# Editing a minibinder against an EthD family reductase

The target is an EthD family reductase from Neobacillus.

Target sequence: MAKVHAIISTPSNQEEFDKYYFGVHIPMGEKLPHLKKLSIQKVVGTNYTMENLYIVTELEYENIELLQESLASDIGCKVRGDVQNLSEFLPKPPVIVITD

Starting binder sequence: SILAKAGVELMLILDNFFLMAGRAFKESKSPEEFLRELRRLYREAAEQMREVMREAAEKLRREAQ

The predicted pose of the binder on its target:
Amino acid sequence: MAKVHAIISTPSNQEEFDKYYFGVHIPMGEKLPHLKKLSIQKVVGTNYTMENLYIVTELEYENIELLQESLASDIGCKVRGDVQNLSEFLPKPPVIVITD
Amino acid sequence: SILAKAGVELMLILDNFFLMAGRAFKESKSPEEFLRELRRLYREAAEQMREVMREAAEKLRREAQ
């Protein structure tokens, strides 16, 4: 099982970020090929970091090969490219963690 | 596979490069400052990509033994 974890810093304008994220970005992500599950989890707390974090979004794939194929697809390129639009609402770009 | 993992790592490096290059364009106070920042970002990305490829090649050699 392979996952993408997108860790989102607390937005400067949460209402406008939520509108874009849940209205534009996430629907685009739901179309990713090979995607088994998309989950969004609100951050309750953190430790040992200076970061103020808001959301962790997880994309689940059967394996790393299908994850790579998904991210390299046309839809994958659009989702990855859309991070620059998300970053306009954020003090820092999303942290992307890939696990296998 | 080793290649799939390397492909993912390369995509992340390039995504960061393009994001940071776009920020440098918006935030630089002169074309000279922008080009200096762009060169720095390129050199960092290139070094990271070389390391990903070197490690993948080494893993492939070990797997073939």

All structures and outcomes here are computed predictions, not laboratory measurements.

## Step 1: R23K

Should we expect R23K to change binding or leave it intact?

Prediction: Leave it intact. In the binder's first helix, Arg23 rests against the target's loop residue Pro93, while lysine finds no lasting partner. That contact appears dispensable. The starting design remains the current lead.

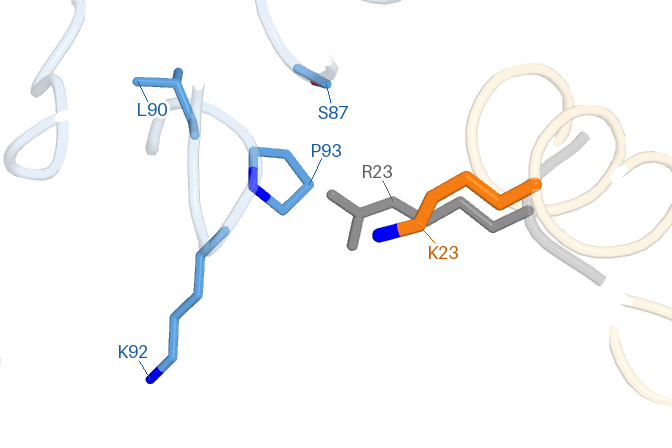
R23K near target Ser87, Leu90, Lys92 and Pro93, with the old side chain gray, the new one orange and target residues blue. Dashes in these pictures mark polar contacts in a single prediction; the text goes by what most predictions agree on, which may be fewer bonds.

## Step 2: S1G and V8I

Do S1G and V8I cost us any binding?

Prediction: No, they gain binding, and both are kept. At the binder's tip, Gly1 retains only the backbone hydrogen bond to target Glu65. In the first helix, Ile8 keeps valine's contacts with target Leu67, Gln68 and Ile98 and also reaches Ile64. Binder Ala4 gains target Gln68, while binder Lys5 eases away from Ile64. Isoleucine may fill this largely hydrophobic patch better, but neither edit is tested alone.

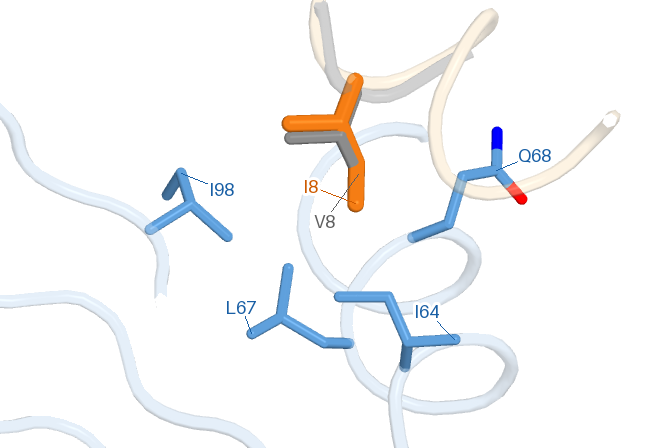
V8I among target Ile64, Leu67, Gln68 and Ile98.

## Step 3: K5E and M11G

Do K5E and M11G strengthen binding?

Prediction: No, binding gets weaker, and both are dropped. Binder Met11 lies against target Gln68, Leu71, Ala72 and Arg80, whereas glycine only grazes Arg80. Binder Glu5 also replaces a loosely engaged lysine with a negative charge near target Asp100. Lost packing, repulsion or both could be responsible.

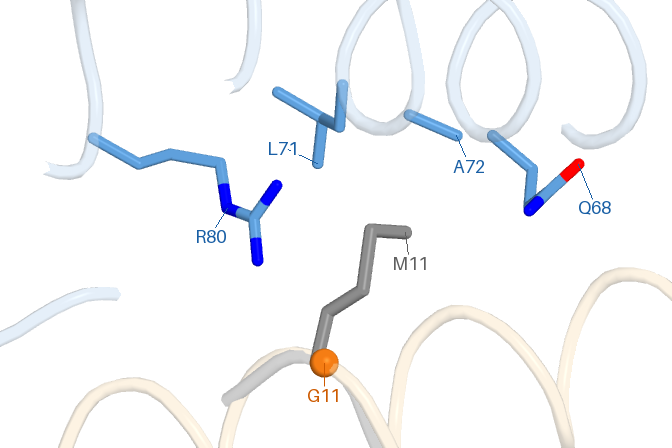
M11G facing target Gln68, Leu71, Ala72 and Arg80.

## Step 4: K5R

Does K5R hurt or help binding?

Prediction: Neither. Binder Lys5 only brushes target Ile64 and Asp100, while arginine forms a salt bridge with Asp100. The new pairing brings no clear benefit here, so the current lead stands.

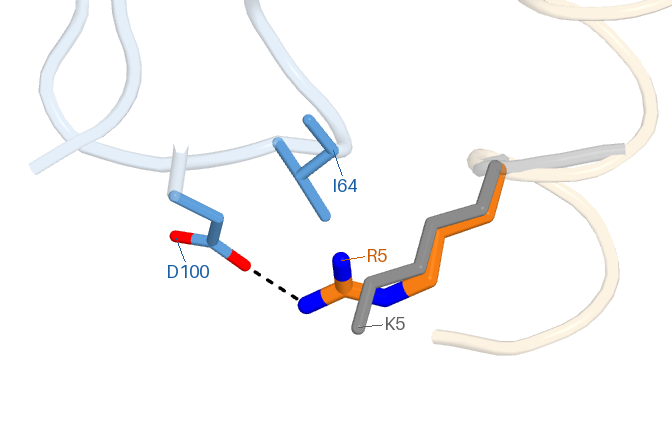
K5R beside target Ile64 and Asp100.

## Step 5: G7S

Would the G7S variant bind less well than the current lead?

Prediction: No, it would bind better, and it becomes the current lead. Binder Gly7 has no stable partner, but serine touches and hydrogen-bonds to target Gln68. A small hydroxyl plausibly suits that amide. Binder Lys5 also gains a salt bridge to target Asp100.

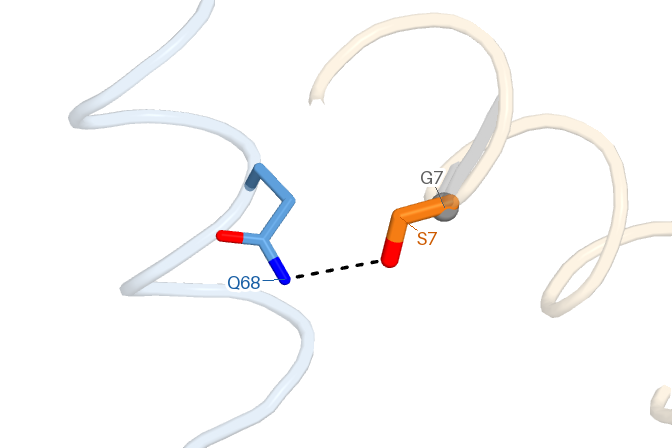
G7S beside target Gln68.

## Step 6: K5R

With binder Ser7 in place, would K5R help or hurt the interaction?

Prediction: Help, and the edit is kept. Lysine and arginine both touch target Ile64 and pair with Asp100, so the contacts do not explain the gain. The contrast with step 4 suggests that an edit's value can depend on its neighbours.

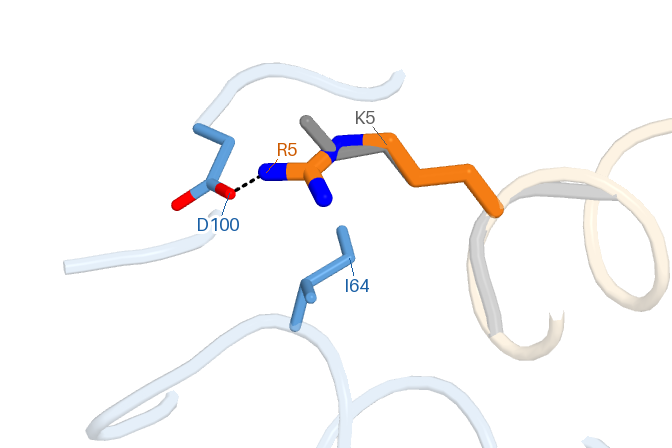
K5R near target Ile64 and Asp100.

## Step 7: A4L

Should we expect A4L to change binding or leave it intact?

Prediction: Change it, for the worse. Binder Ala4 sits against target Glu65 and Gln68, and leucine adds Ile64, while binder Leu12 reaches target Ile98. However, binder Gly1 and Ser7 lose their hydrogen bonds to target Glu65 and Gln68, perhaps because the extra bulk displaces this end of the helix. Ala4 stays.

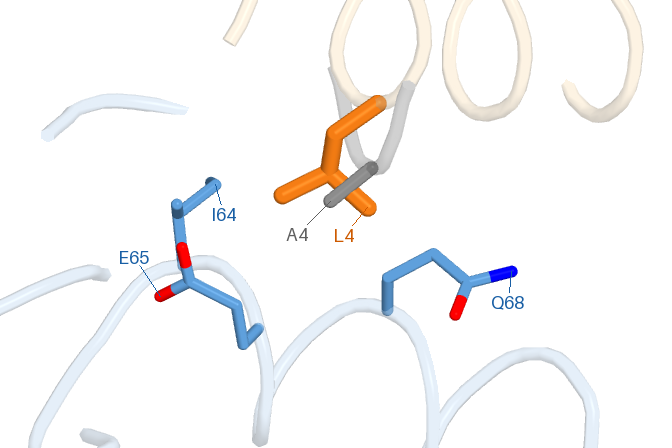
A4L facing target Ile64, Glu65 and Gln68.

## Step 8: K59E

Does K59E cost us any binding?

Prediction: No cost; binding holds. In the binder's second helix, neither residue keeps contact with the target. Elsewhere, binder Ala4 gains target Ile64 and binder Arg5 loses its salt bridge, with no clear net effect. The edit is not kept.

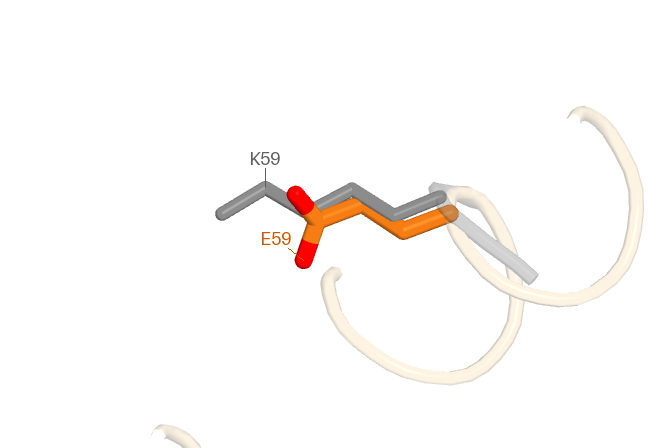
K59E, with no target residue close enough to draw.

## Step 9: I8N and K26R

Do I8N and K26R strengthen binding?

Prediction: No, binding gets far weaker, and both are dropped. The binder can no longer be placed reliably, so its new contacts are unknown. Arginine preserves the charge that binder Lys26 offers target Glu88, whereas asparagine puts a polar group where binder Ile8 meets a hydrophobic patch. I8N is thus the likelier cause, though it is not isolated.

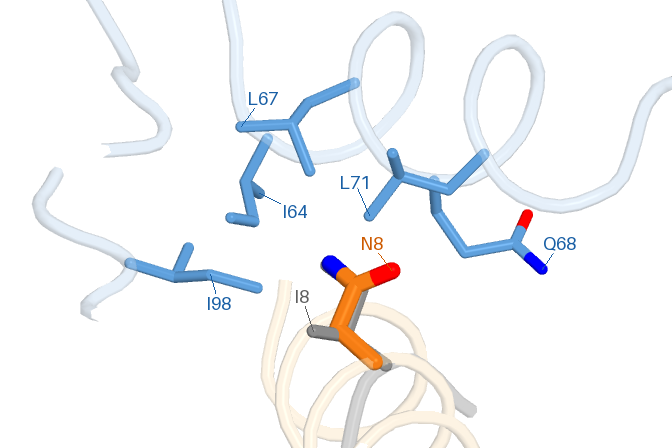
I8N with target Ile64, Leu67, Gln68, Leu71 and Ile98.

## Step 10: D15E

Does D15E hurt or help binding?

Prediction: It hurts greatly. Midway along the binder's first helix, either acid forms a salt bridge with target Arg80. With glutamate, however, binder Ser7 loses its hydrogen bond to target Gln68, and binder Leu19 leaves target Gln84. Accommodating the longer side chain may shift the helix. Asp15 stays.

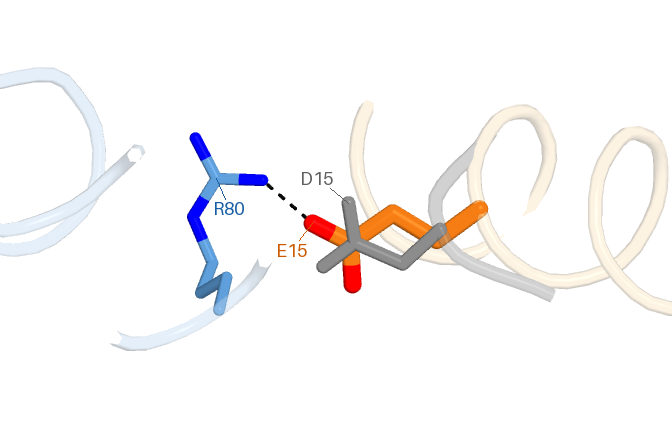
D15E beside target Arg80.

## Step 11: A4T and R5P

Would the variant with A4T and R5P bind less well than the current lead?

Prediction: No, about as well. Binder Thr4 trades target Glu65 for Ile64, and binder Pro5 gives up target Ile64 and Asp100. Binder Ser7 and Ile8 lose some packing, but the serine's hydrogen bond survives. The Asp100 salt bridge seems inessential, unless threonine compensates. Neither edit is kept.

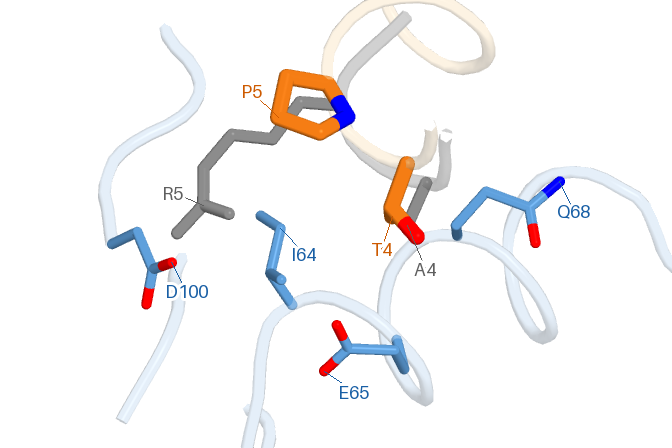
A4T and R5P near target Ile64, Glu65, Gln68 and Asp100.

## Step 12: S7P and M11A

Would S7P and M11A help or hurt the interaction?

Prediction: Hurt, severely, and no dependable bound arrangement emerges. Proline lacks the hydroxyl that meets target Gln68 and can distort a helix. Alanine is probably too short to replace methionine against target Leu71, Ala72 and Arg80. Either could be responsible, and both are dropped.

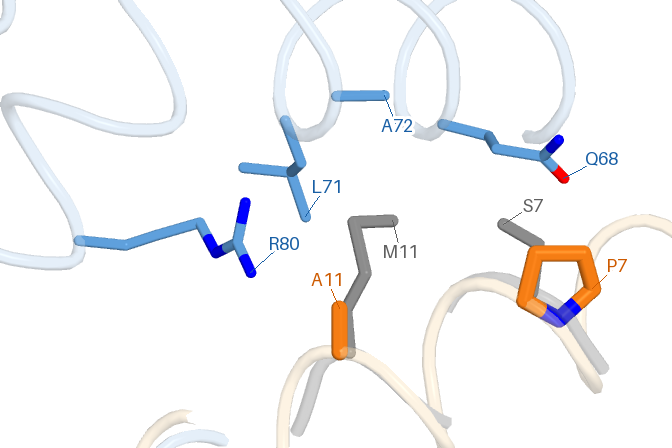
S7P and M11A with target Gln68, Leu71, Ala72 and Arg80.

## Step 13: S7T

Should we expect S7T to change binding or leave it intact?

Prediction: Change it, for the worse. Binder Thr7 still touches target Gln68 but loses serine's hydrogen bond. Its added methyl group may turn the hydroxyl away from the amide. Ser7 stays.

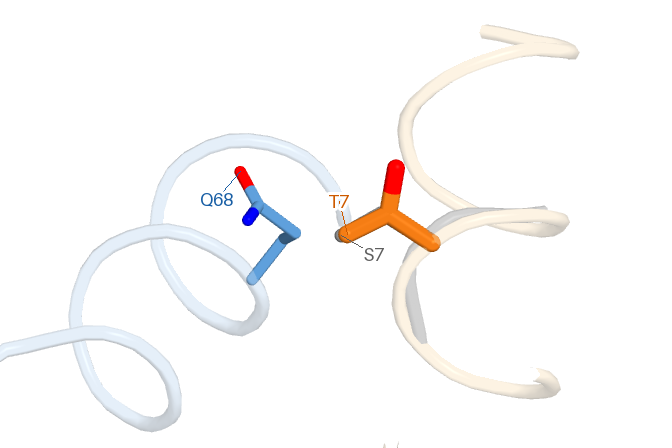
S7T beside target Gln68.

## Step 14: M11I and P31D

Do M11I and P31D cost us any binding?

Prediction: No cost; binding holds. Binder Ile11 retains methionine's contacts with target Ala72 and Arg80 but misses Leu71. Position 31, in the binder's second helix, has no regular target partner before or after. The current lead stands.

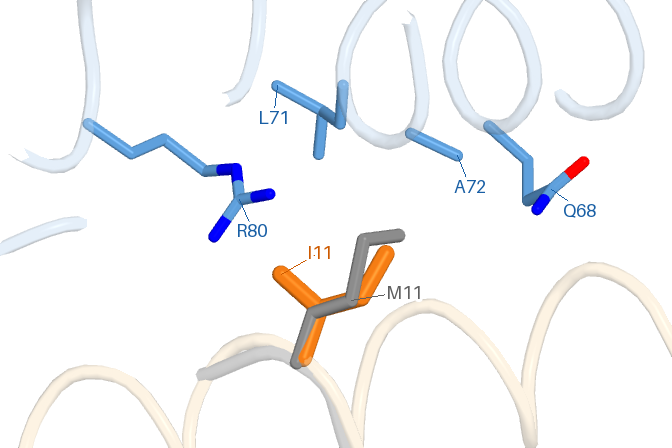
M11I facing target Gln68, Leu71, Ala72 and Arg80.

## Step 15: L12F and D15S

Do L12F and D15S strengthen binding?

Prediction: No, binding gets much weaker. Binder Leu12 touches Ile96 on a target strand, and phenylalanine adds target Leu71 and Ile98. Binder Ser15, however, offers target Arg80 only a hydrogen bond in place of a salt bridge. The lost charge may outweigh the extra packing, or the ring itself may fit poorly. Both edits are dropped.

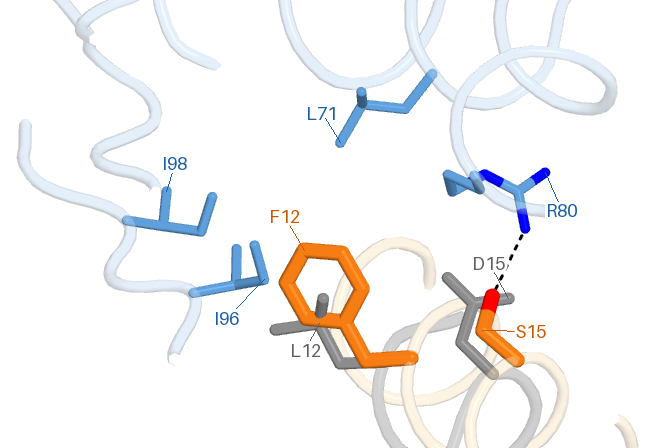
L12F and D15S near target Leu71, Arg80, Ile96 and Ile98.

## Step 16: M11I and F25K

Do M11I and F25K hurt or help binding?

Prediction: They help, and both are kept. Binder Ile11 now meets target Leu71, Ala72 and Arg80, just as methionine does. Position 25, in the binder's first helix, stays out of sustained contact, so the contacts leave the gain unexplained. Step 14 hints that F25K contributes, but neither edit is tested alone.

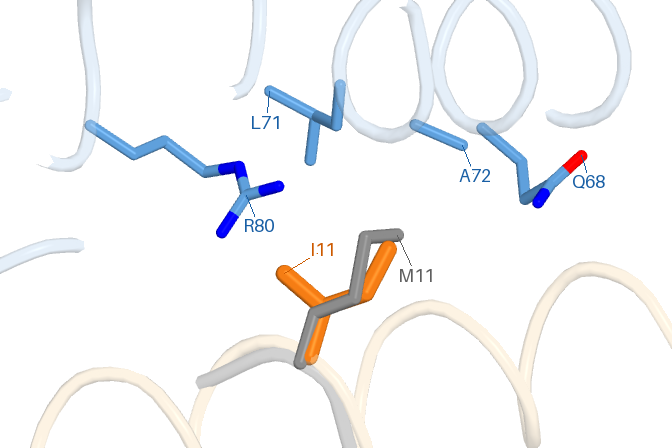
M11I near target Gln68, Leu71, Ala72 and Arg80.

## Step 17: D15E and L19E

Would the variant with D15E and L19E bind less well than the current lead?

Prediction: Yes, far less well, and both edits are dropped. Binder Glu15 still pairs with target Arg80, but binder Glu19 keeps only target Pro93, losing Gln84. The salt bridge from binder Lys26 to target Glu88 also disappears. D15E alone is very damaging in step 10, so the share of L19E is uncertain.

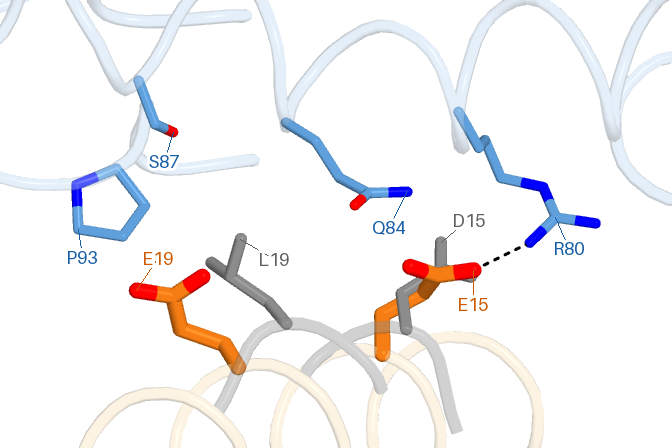
D15E and L19E near target Arg80, Gln84, Ser87 and Pro93.

## The final design

The best design comes from step 16 and carries S1G, K5R, G7S, V8I, M11I and F25K. It is predicted to bind far better than the start, with a confidently modelled interface.

Final binder sequence: GILARASIELILILDNFFLMAGRAKKESKSPEEFLRELRRLYREAAEQMREVMREAAEKLRREAQ

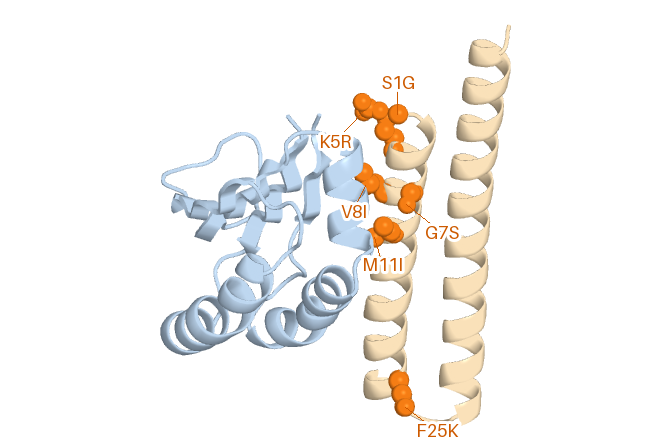
The final complex, with the target pale blue, the binder pale orange and side chains that differ from the start as orange spheres.

## What this target wants from a binder

The predictions favor a hydrophobic face on the binder's first helix. Binder Ile8 covers target Ile64, Leu67 and Ile98, and isoleucine or methionine at binder position 11 covers target Leu71, Ala72 and Arg80. Binder Leu12 and Leu19 extend this face, though neither is varied alone.

Among polar contacts, they favor short side chains: binder Ser7 for target Gln68, and binder Asp15 for target Arg80. Binder Arg5 near target Asp100 helps in one setting but seems optional. Binder Lys26 pairs with target Glu88, although its contribution is never isolated.

The predictions disfavor leucine at binder position 4, threonine at 7 and especially glutamate at 15. Paired edits also caution, less conclusively, against an acid at 5, proline at 7, a polar residue at 8, a tiny one at 11 and loss of the charge at 15.